# Reading a nanobody interface through its edits

The target is a polymerase nucleotidyl transferase domain-containing protein from unclassified Acidobacteriota, possibly just one domain of it.

Target sequence: MGRSPAAVRLPVVVQTTLDAFVAGVRERFGPRVAEIRLFGSYARAEATEDSDVDCLVLLDRVDQDDDRAVTNLAADLTWQIAGVVVSPMTMSVAEFEAWKALERRTPLEIEREGIPL

Starting nanobody (VHH): QVQLVESVGGLVQPGDSLRLSCAASGPVLKIKASAWFRQVPGKEREFVSHILKSGKTNYADSVEGRFTISRDSAKRTVYLQMNTLAPEDTAAYYCAAKVLVEDDDGGLVIIQSWGQGTLVTVSS

Backbone model:
């Protein structure tokens, strides 16, 4: 069960950046977007000045062009908006489910602590 | 205050290599990220590459495999190794950095600095 945005307050610049990232991903991929989720230290309310804005992007499928599109959007925002670094993780729903089935720490943390965007 | 100074670029032939450097000076506590951008006159500035504090790198499609970003944290310097240069790589190259600094009240803030740019010309 992920944390709600109301339980974690984000700096205005981080929220603005997340809104732009989400909008860009949804504009590029449309119905292919299964989920976008904030995770990591911001989702845990443990962020510092050194923290990245970690985002999971789940698509129906992911090829190199899809991954590059998300990575390029994140890089553009990182350098257009002072004070943030956007760090995306892009994968297909099937890949994420397989990763969770291996019971690794990160996908279990994303599922437990991640905040839907 | 915080300044970024790029190395001198140059005029090179297609297929040549060139290495750019960018040194940060001033009251920098930490460099969170460094980047290279480029701009052809009359066009918008284009992302080339960045390297994050974690060491993670990203490259524009047009340069991946040919360009390599790296850094020397002790020297506060970021580098761009440009191999297999083509006329399409002709541009002004700018470095950028996100840096942690102390503000006037002793708080911590991240600012973004840009270099003045350096011209790389690849003859046609």
């Amino acid at each position: 069960m992920g944390r709600s945005p109301a339980a974690v307050r984000l700096p205005v610049v981080v929220q603005t950046t997340l809104d732009a990232f989400v909008a860009g991903v949804r504009e590029r991929f449309g119905p292919r977007v299964a989920e976008i989720r904030l995770f990591g230290s911001y989702a845990r309310a443990e962020a510092t000045e050194d923290s990245d804005v970690d985002c999971l992007v789940l698509l129906d499928r992911v090829d190199q062009d899809d991954d590059r599109a998300v990575t390029n959007l994140a890089a553009d925002l990182t350098w257009q908006i002072a004070g943030v670094v956007v760090s995306p993780m892009t994968m297909s729903v099937a890949e994420f489910e397989a990763w969770k089935a291996l019971e690794r720490r990160t996908p279990l943390e994303i599922e437990r602590e991640g905040i839907p965007l | 205050q915080v300044q970024l100074v790029e190395s001198v670029g140059g005029l090179v032939q297609p297929g040549d290599s060139l290495r750019l450097s960018c040194a940060a000076s001033g009251p920098v506590l930490k460099i969170k990220a460094s980047a290279w951008f480029r701009q052809v006159p009359g066009k918008e500035r284009e992302f080339v590459s960045h390297i994050l504090k974690s060491g993670k790198t990203n490259y524009a499609d047009s340069v991946e495999g040919r360009f390599t970003i790296s850094r020397d944290s002790a020297k506060r310097t970021v580098y761009l190794q440009m191999n297999t240069l083509a006329p399409e790589d002709t541009a002004a190259y700018y470095c950028a950095a996100k840096v942690l600094v102390e503000d006037d009240d002793g708080g911590l803030v991240i600012i973004q600095s840009w270099g003045q740019g350096t011209l790389v010309t690849v003859s046609s």

The target site spans a helical stretch from Arg68 to Trp79, a strand from Val85 to Pro88, and loops at Glu49 to Asp52 and Ile81 to Val84. Numbering is sequential along each chain and follows no antibody scheme.

Nothing here is measured: every structure and outcome is a computed prediction. Each mutant of the binder is compared with the parent sequence, the best design up to that point.

## 1. Asn58Ala

Problem: Binder Asn58, in CDR2, rests against target Thr71. Is Asn58Ala a predicted gain, loss or wash?

Solution: A gain, and it becomes the parent sequence. Ala58 only grazes target Thr71, Asn72 and Ala75, but binder Tyr59 gains a backbone hydrogen bond to target Asn72, and binder Phe47 reaches target Trp79. The smaller side chain probably lets its neighbours settle against the helix.

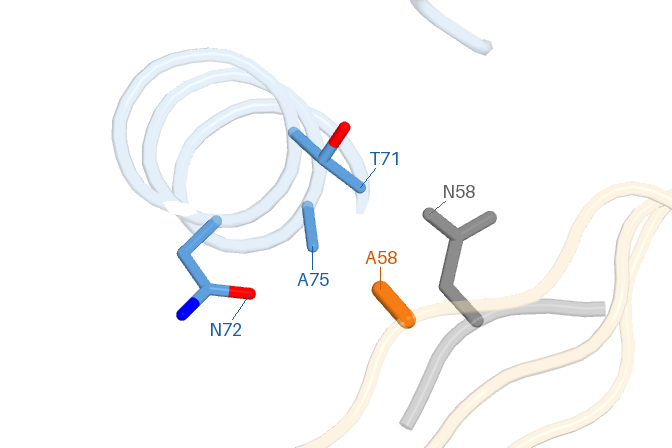
Asn58Ala beside target Thr71, Asn72 and Ala75, with the old side chain gray, the new one orange and target residues blue. Only one of the repeated predictions is pictured each time, with dashes for its possible hydrogen bonds; the text counts only contacts that most of the models share.

## 2. Ser34Thr/Ala58Glu

Problem: Binder Ser34, in CDR1, brushes target Trp79, while Ala58 lightly meets the helix. Is this mutant expected to bind worse?

Solution: Yes, far worse. Thr34 stays marginal and Glu58 packs on target Thr71, but binder Tyr59 loses its bond to target Asn72, and binder Leu108 leaves target Glu49. Bulk at 58 is a plausible cause, though the edits are not separated.

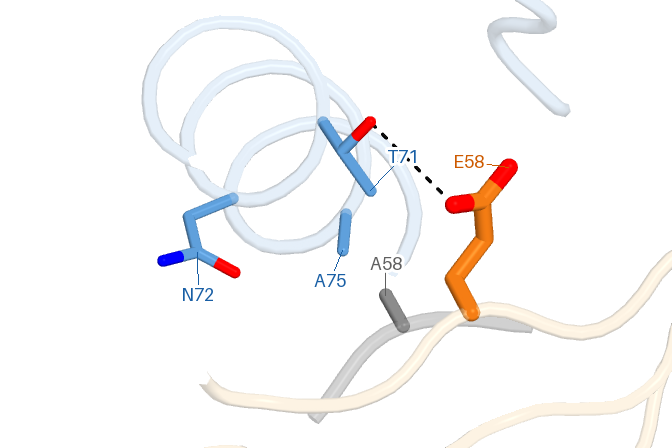
Ala58Glu beside target Thr71, Asn72 and Ala75.

## 3. Leu100Asn

Problem: Binder Leu100, in CDR3, lies against target Glu49. Does Leu100Asn weaken or strengthen the modelled grip?

Solution: It weakens it. Asn100 hardly reaches target Glu49 and Asp50. Even an acidic side chain has nonpolar carbons, which leucine presumably covers better than asparagine.

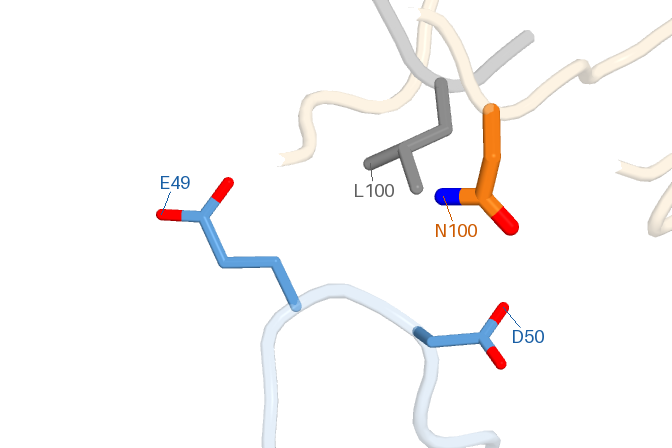
Leu100Asn near target Glu49 and Asp50.

## 4. Ser34Met/Lys98Leu

Problem: Binder Ser34 skims target Trp79. Lys98, in CDR3, packs on target Thr78 and Trp79 and hydrogen-bonds to the backbone of Thr78 and Ile81. Is this mutant predicted to bind worse than the parent sequence?

Solution: No, about equally, and the parent sequence stays. Met34 remains peripheral, and Leu98 keeps only the Trp79 packing. New hydrogen bonds from binder Lys32, Lys56 and Asp61 may offset the losses.

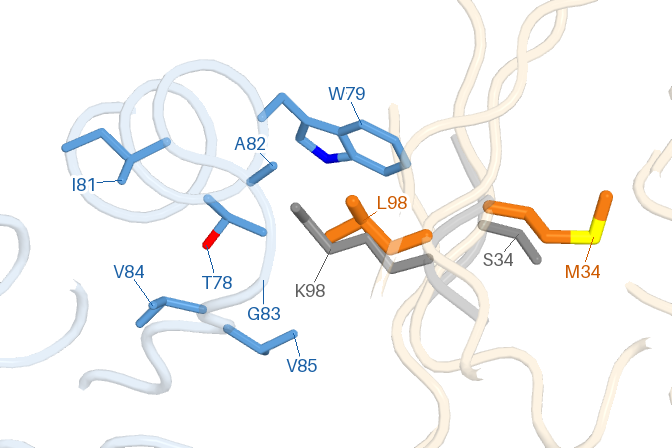
Ser34Met/Lys98Leu with target Thr78, Trp79 and Ile81 through Val85.

## 5. Ser34Pro/Leu52Ile

Problem: Binder Ser34 grazes target Trp79, and Leu52, in CDR2, sits on target Val85 and Ser87. Is predicted binding better after these edits, or not?

Solution: Not better, just about unchanged, so neither edit is kept. Ile52 preserves the strand packing, while Pro34 has no stable contact. Binder Ala33 and His50 lose packing on target Trp79, perhaps balanced by new bonds from binder Lys53 and Lys98 to the target backbone.

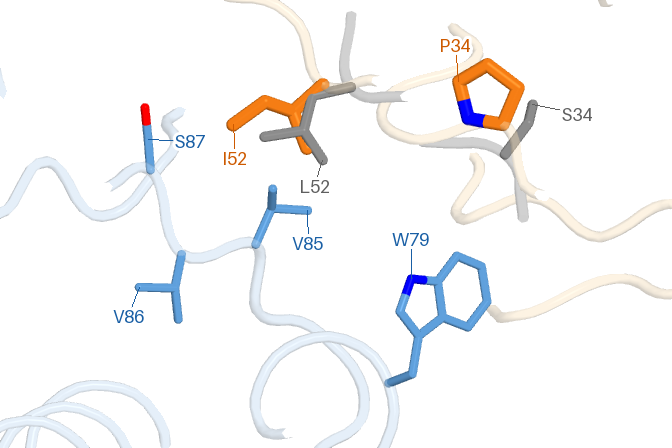
Ser34Pro/Leu52Ile with target Trp79, Val85, Val86 and Ser87.

## 6. Lys32Tyr

Problem: Binder Lys32, in CDR1, forms a salt bridge with target Asp52, bonds to the Asp50 backbone and packs on Asp50 and Val85. Assess whether Lys32Tyr is likely to gain or lose affinity.

Solution: It is predicted to lose a great deal. Tyr32 retains only the Asp50 packing, and binder Lys30 and Tyr59 also lose contacts. A neutral ring apparently cannot replace a flexible positive charge beside this acidic loop.

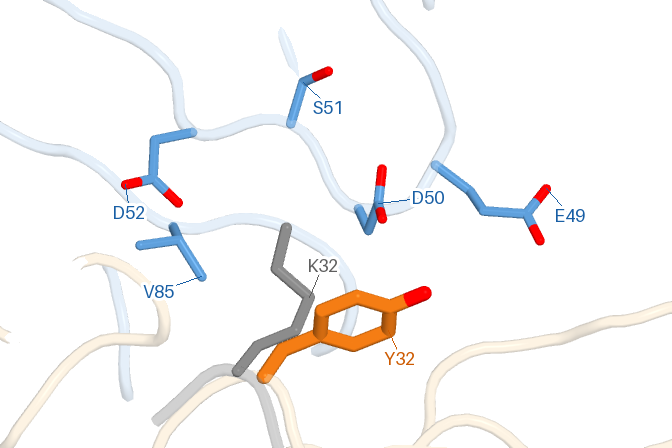
Lys32Tyr with target Glu49 through Asp52 and Val85.

## 7. Tyr59Lys

Problem: Binder Tyr59, in CDR2, hydrogen-bonds through its backbone to target Asn72. Is Tyr59Lys a computed gain, loss or wash?

Solution: A wash, so Tyr59 stays. Lys59 makes the same bond, which likely explains the tolerance: both residues offer the same backbone.

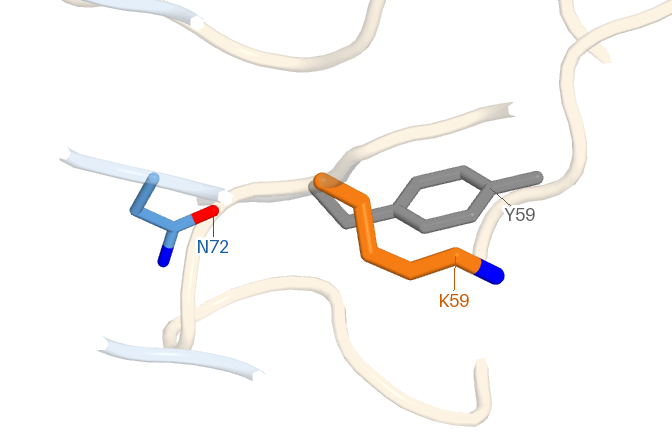
Tyr59Lys beside target Asn72.

## 8. Ala33His/Ala35Ile

Problem: Binder Ala33 and Ala35, in CDR1, both touch target Trp79. Is this mutant expected to bind worse?

Solution: Yes, much worse. No reliable bound arrangement emerges, so its contacts cannot be read. The larger side chains may fill the space the tryptophan needs, though either edit could be responsible.

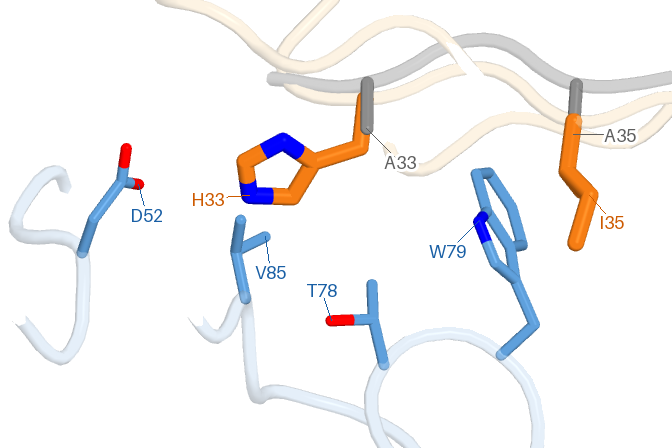
Ala33His/Ala35Ile laid onto the earlier design's pose, with target Asp52, Thr78, Trp79 and Val85.

## 9. Lys56Gln/Leu108Gln

Problem: Binder Lys56, in CDR2, bonds to the backbone of target Pro88. Leu108, in CDR3, leans on target Glu49. Do these edits weaken or strengthen the predicted grip?

Solution: They strengthen it, and both enter the parent sequence. Gln56 keeps the hydrogen bond and adds packing on Pro88, while Gln108 scarcely meets Glu49. Binder Ala58 now packs on target Thr71. A snugger fit around 56 is a plausible explanation, but neither edit is tested alone.

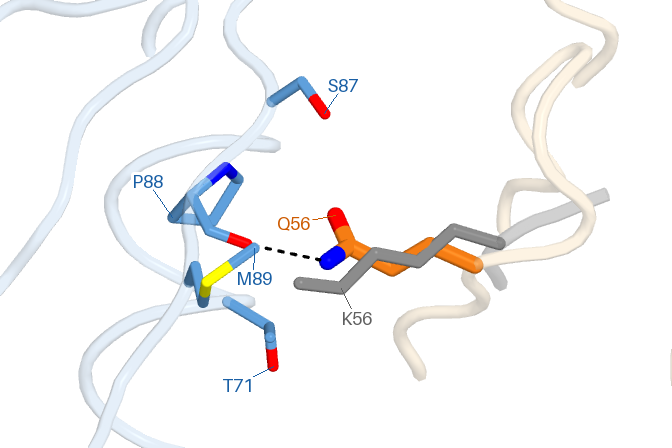
Lys56Gln with target Thr71, Ser87, Pro88 and Met89.

## 10. Ala33Asn/Gln56Ile

Problem: Binder Ala33 touches target Trp79, and Gln56 bonds to and packs on target Pro88. Is this mutant predicted to bind worse than the parent sequence?

Solution: Yes, by a wide margin. Asn33 still meets Trp79, but Ile56 loses Pro88 and merely brushes target Ser87. Binder Lys32 loses a salt bridge to target Asp50, although binder Lys98 gains contacts. Crowding at 33 and the missing bond at 56 could each contribute.

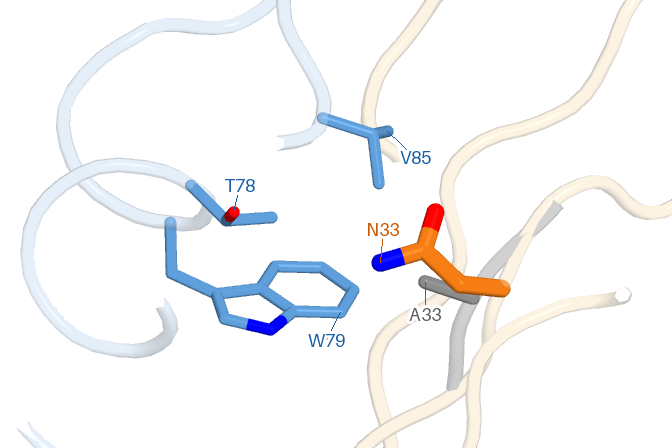
Ala33Asn with target Thr78, Trp79 and Val85.

## 11. Gln56Tyr

Problem: Binder Gln56 holds target Pro88 by packing and a hydrogen bond to its backbone. Is modelled binding better after Gln56Tyr, or not?

Solution: Not better, but far worse. Tyr56 leaves Pro88 and only skims target Ser87. Tyrosine can donate a hydrogen bond, but its rigid ring probably cannot place the donor where glutamine does.

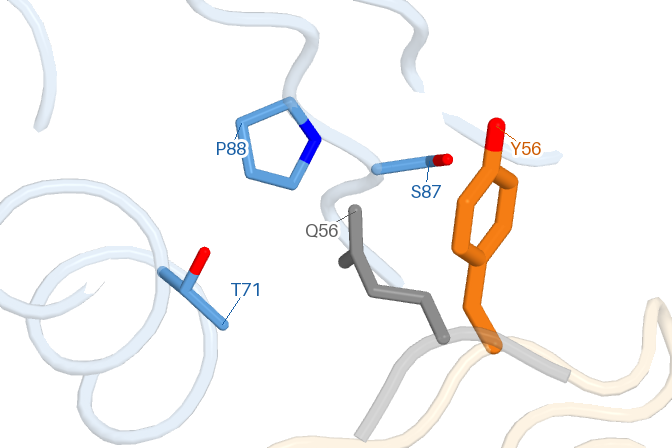
Gln56Tyr with target Thr71, Ser87 and Pro88.

## 12. Ala58Asn

Problem: Binder Ala58 packs on target Thr71. Assess whether Ala58Asn is likely to gain or lose affinity.

Solution: It is predicted to lose affinity. Asn58 hydrogen-bonds to target Thr71 and Asn72, yet binder Gln56 and Tyr59 lose their bonds to target Pro88 and Asn72. As with glutamate, a larger residue here seems to displace its neighbours, so its own new bonds bring no net benefit.

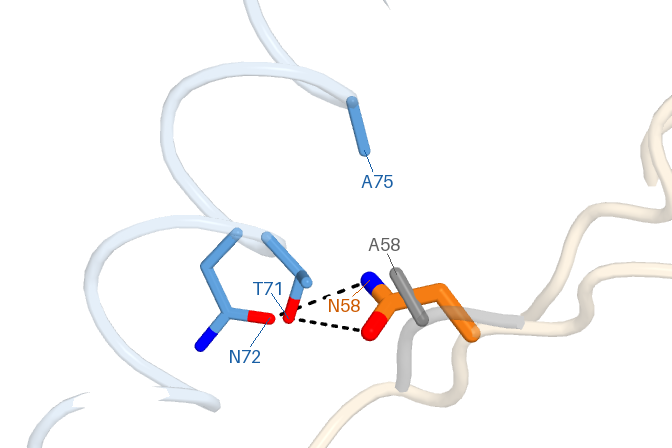
Ala58Asn beside target Thr71, Asn72 and Ala75.

## 13. Ala33Leu/Leu52Val

Problem: Binder Ala33 meets target Trp79, and Leu52 covers target Val85 and Ser87. Is this pair a predicted gain, loss or wash?

Solution: A large loss. Leu33 reaches target Val85 as well as Trp79, while Val52 has no lasting contact. Valine may be too short to span a gap that leucine and isoleucine bridge. Every enlargement at 33 also fares badly, though always alongside another edit.

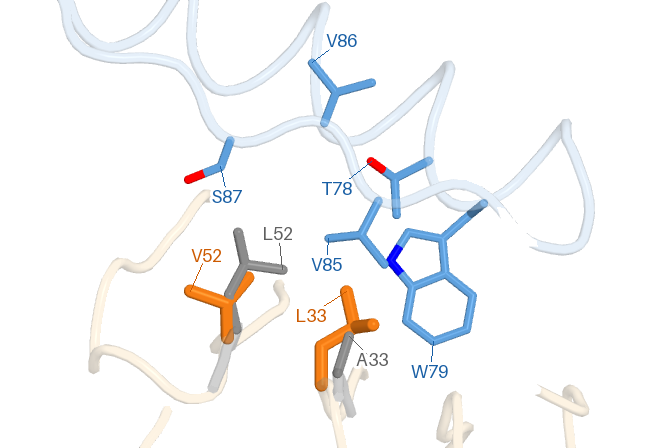
Ala33Leu/Leu52Val with target Thr78, Trp79 and Val85 through Ser87.

## 14. Lys98Leu

Problem: Binder Lys98 packs on target Thr78 and Trp79 and bonds to the backbone of Thr78 and Ile81. Is Lys98Leu alone expected to bind worse?

Solution: Yes, worse. Leu98 keeps only the Trp79 packing, having no amine for backbone carbonyls. Binder Lys32 also loses its salt bridges to target Asp50 and Asp52. The even result in mutant 4 may reflect compensation from Met34 or the different parent sequence.

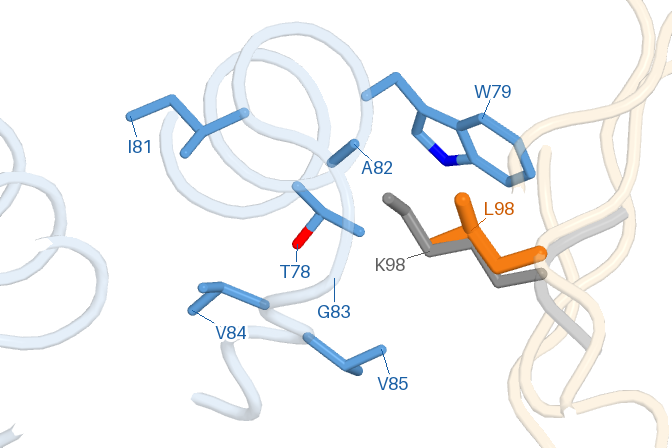
Lys98Leu with target Thr78, Trp79 and Ile81 through Val85.

## 15. Gln56Glu

Problem: Binder Gln56 rests on target Pro88 and bonds to its backbone. Does Gln56Glu weaken or strengthen the computed grip?

Solution: It weakens it. Glu56 bonds to target Ser87 instead. Glutamate has nearly the same shape but normally cannot donate to a carbonyl, which suggests that this position needs a well-placed donor.

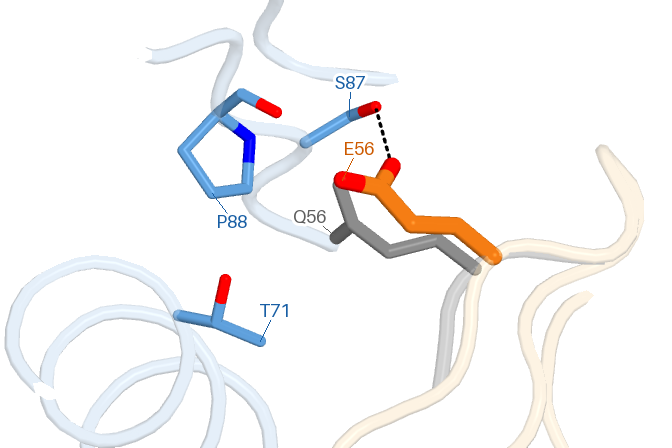
Gln56Glu with target Thr71, Ser87 and Pro88.

## 16. Ser34Met/Ile110Leu

Problem: Binder Ser34 brushes target Trp79, and Ile110, in CDR3, packs on target Gly83. Is this mutant predicted to bind worse than the parent sequence?

Solution: No, better, and both edits are kept. Met34 remains marginal, while Leu110 covers target Gly83 and Val84. Binder Lys98 gains packing on target Val85, and binder Lys32 trades its salt bridge with target Asp50 for a bond to the Ser51 backbone. Leucine's branching may suit this loop better, but Met34 could contribute too.

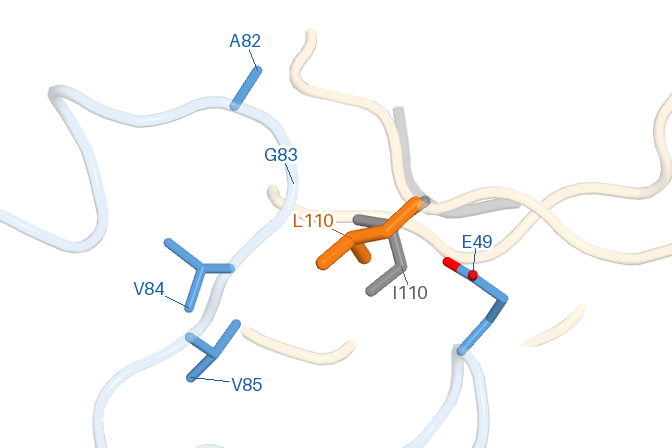
Ile110Leu with target Glu49 and Ala82 through Val85.

## What this target wants

The best design is mutant 16, carrying Ser34Met/Lys56Gln/Asn58Ala/Leu108Gln/Ile110Leu. It is predicted to bind far better than the starting nanobody, with a confidently modelled interface.

Final sequence: QVQLVESVGGLVQPGDSLRLSCAASGPVLKIKAMAWFRQVPGKEREFVSHILKSGQTAYADSVEGRFTISRDSAKRTVYLQMNTLAPEDTAAYYCAAKVLVEDDDGGQVLIQSWGQGTLVTVSS

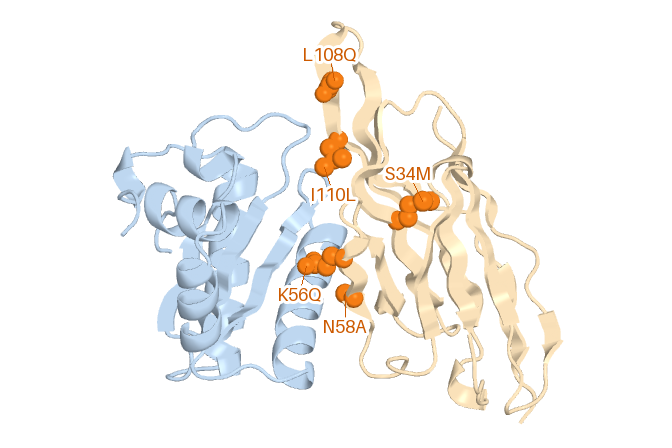
The whole final complex, with the target pale blue, the binder pale orange and side chains that differ from the start as orange spheres.

The predictions favor a pocket for target Trp79, lined by binder Ala33, Ala35, Phe37, Phe47, His50, Ala96 and Gln112. Small residues appear safest at 33 and 35. Beside the pocket, they favor Lys98, whose long side chain both packs and donates hydrogen bonds to the target backbone.

At the target's acidic loop, they favor positive charge at binder 32, accompanied by Lys30, and nonpolar packing from Leu100. Leucine or isoleucine at binder 52 covers the target strand, and Leu110 fits against target Gly83 and Val84. Binder 56 does best with a flexible donor such as glutamine for the target Pro88 backbone. Alanine at 58 appears to leave room for the backbone of binder 59 to reach target Asn72.

The predictions argue against bulk at binder 33, 35 or 58, tyrosine at 32 or 56, glutamate at 56, and asparagine at 100. They also caution against shortening 52 or removing the amine at 98. A new contact can come at the cost of those its neighbours already make.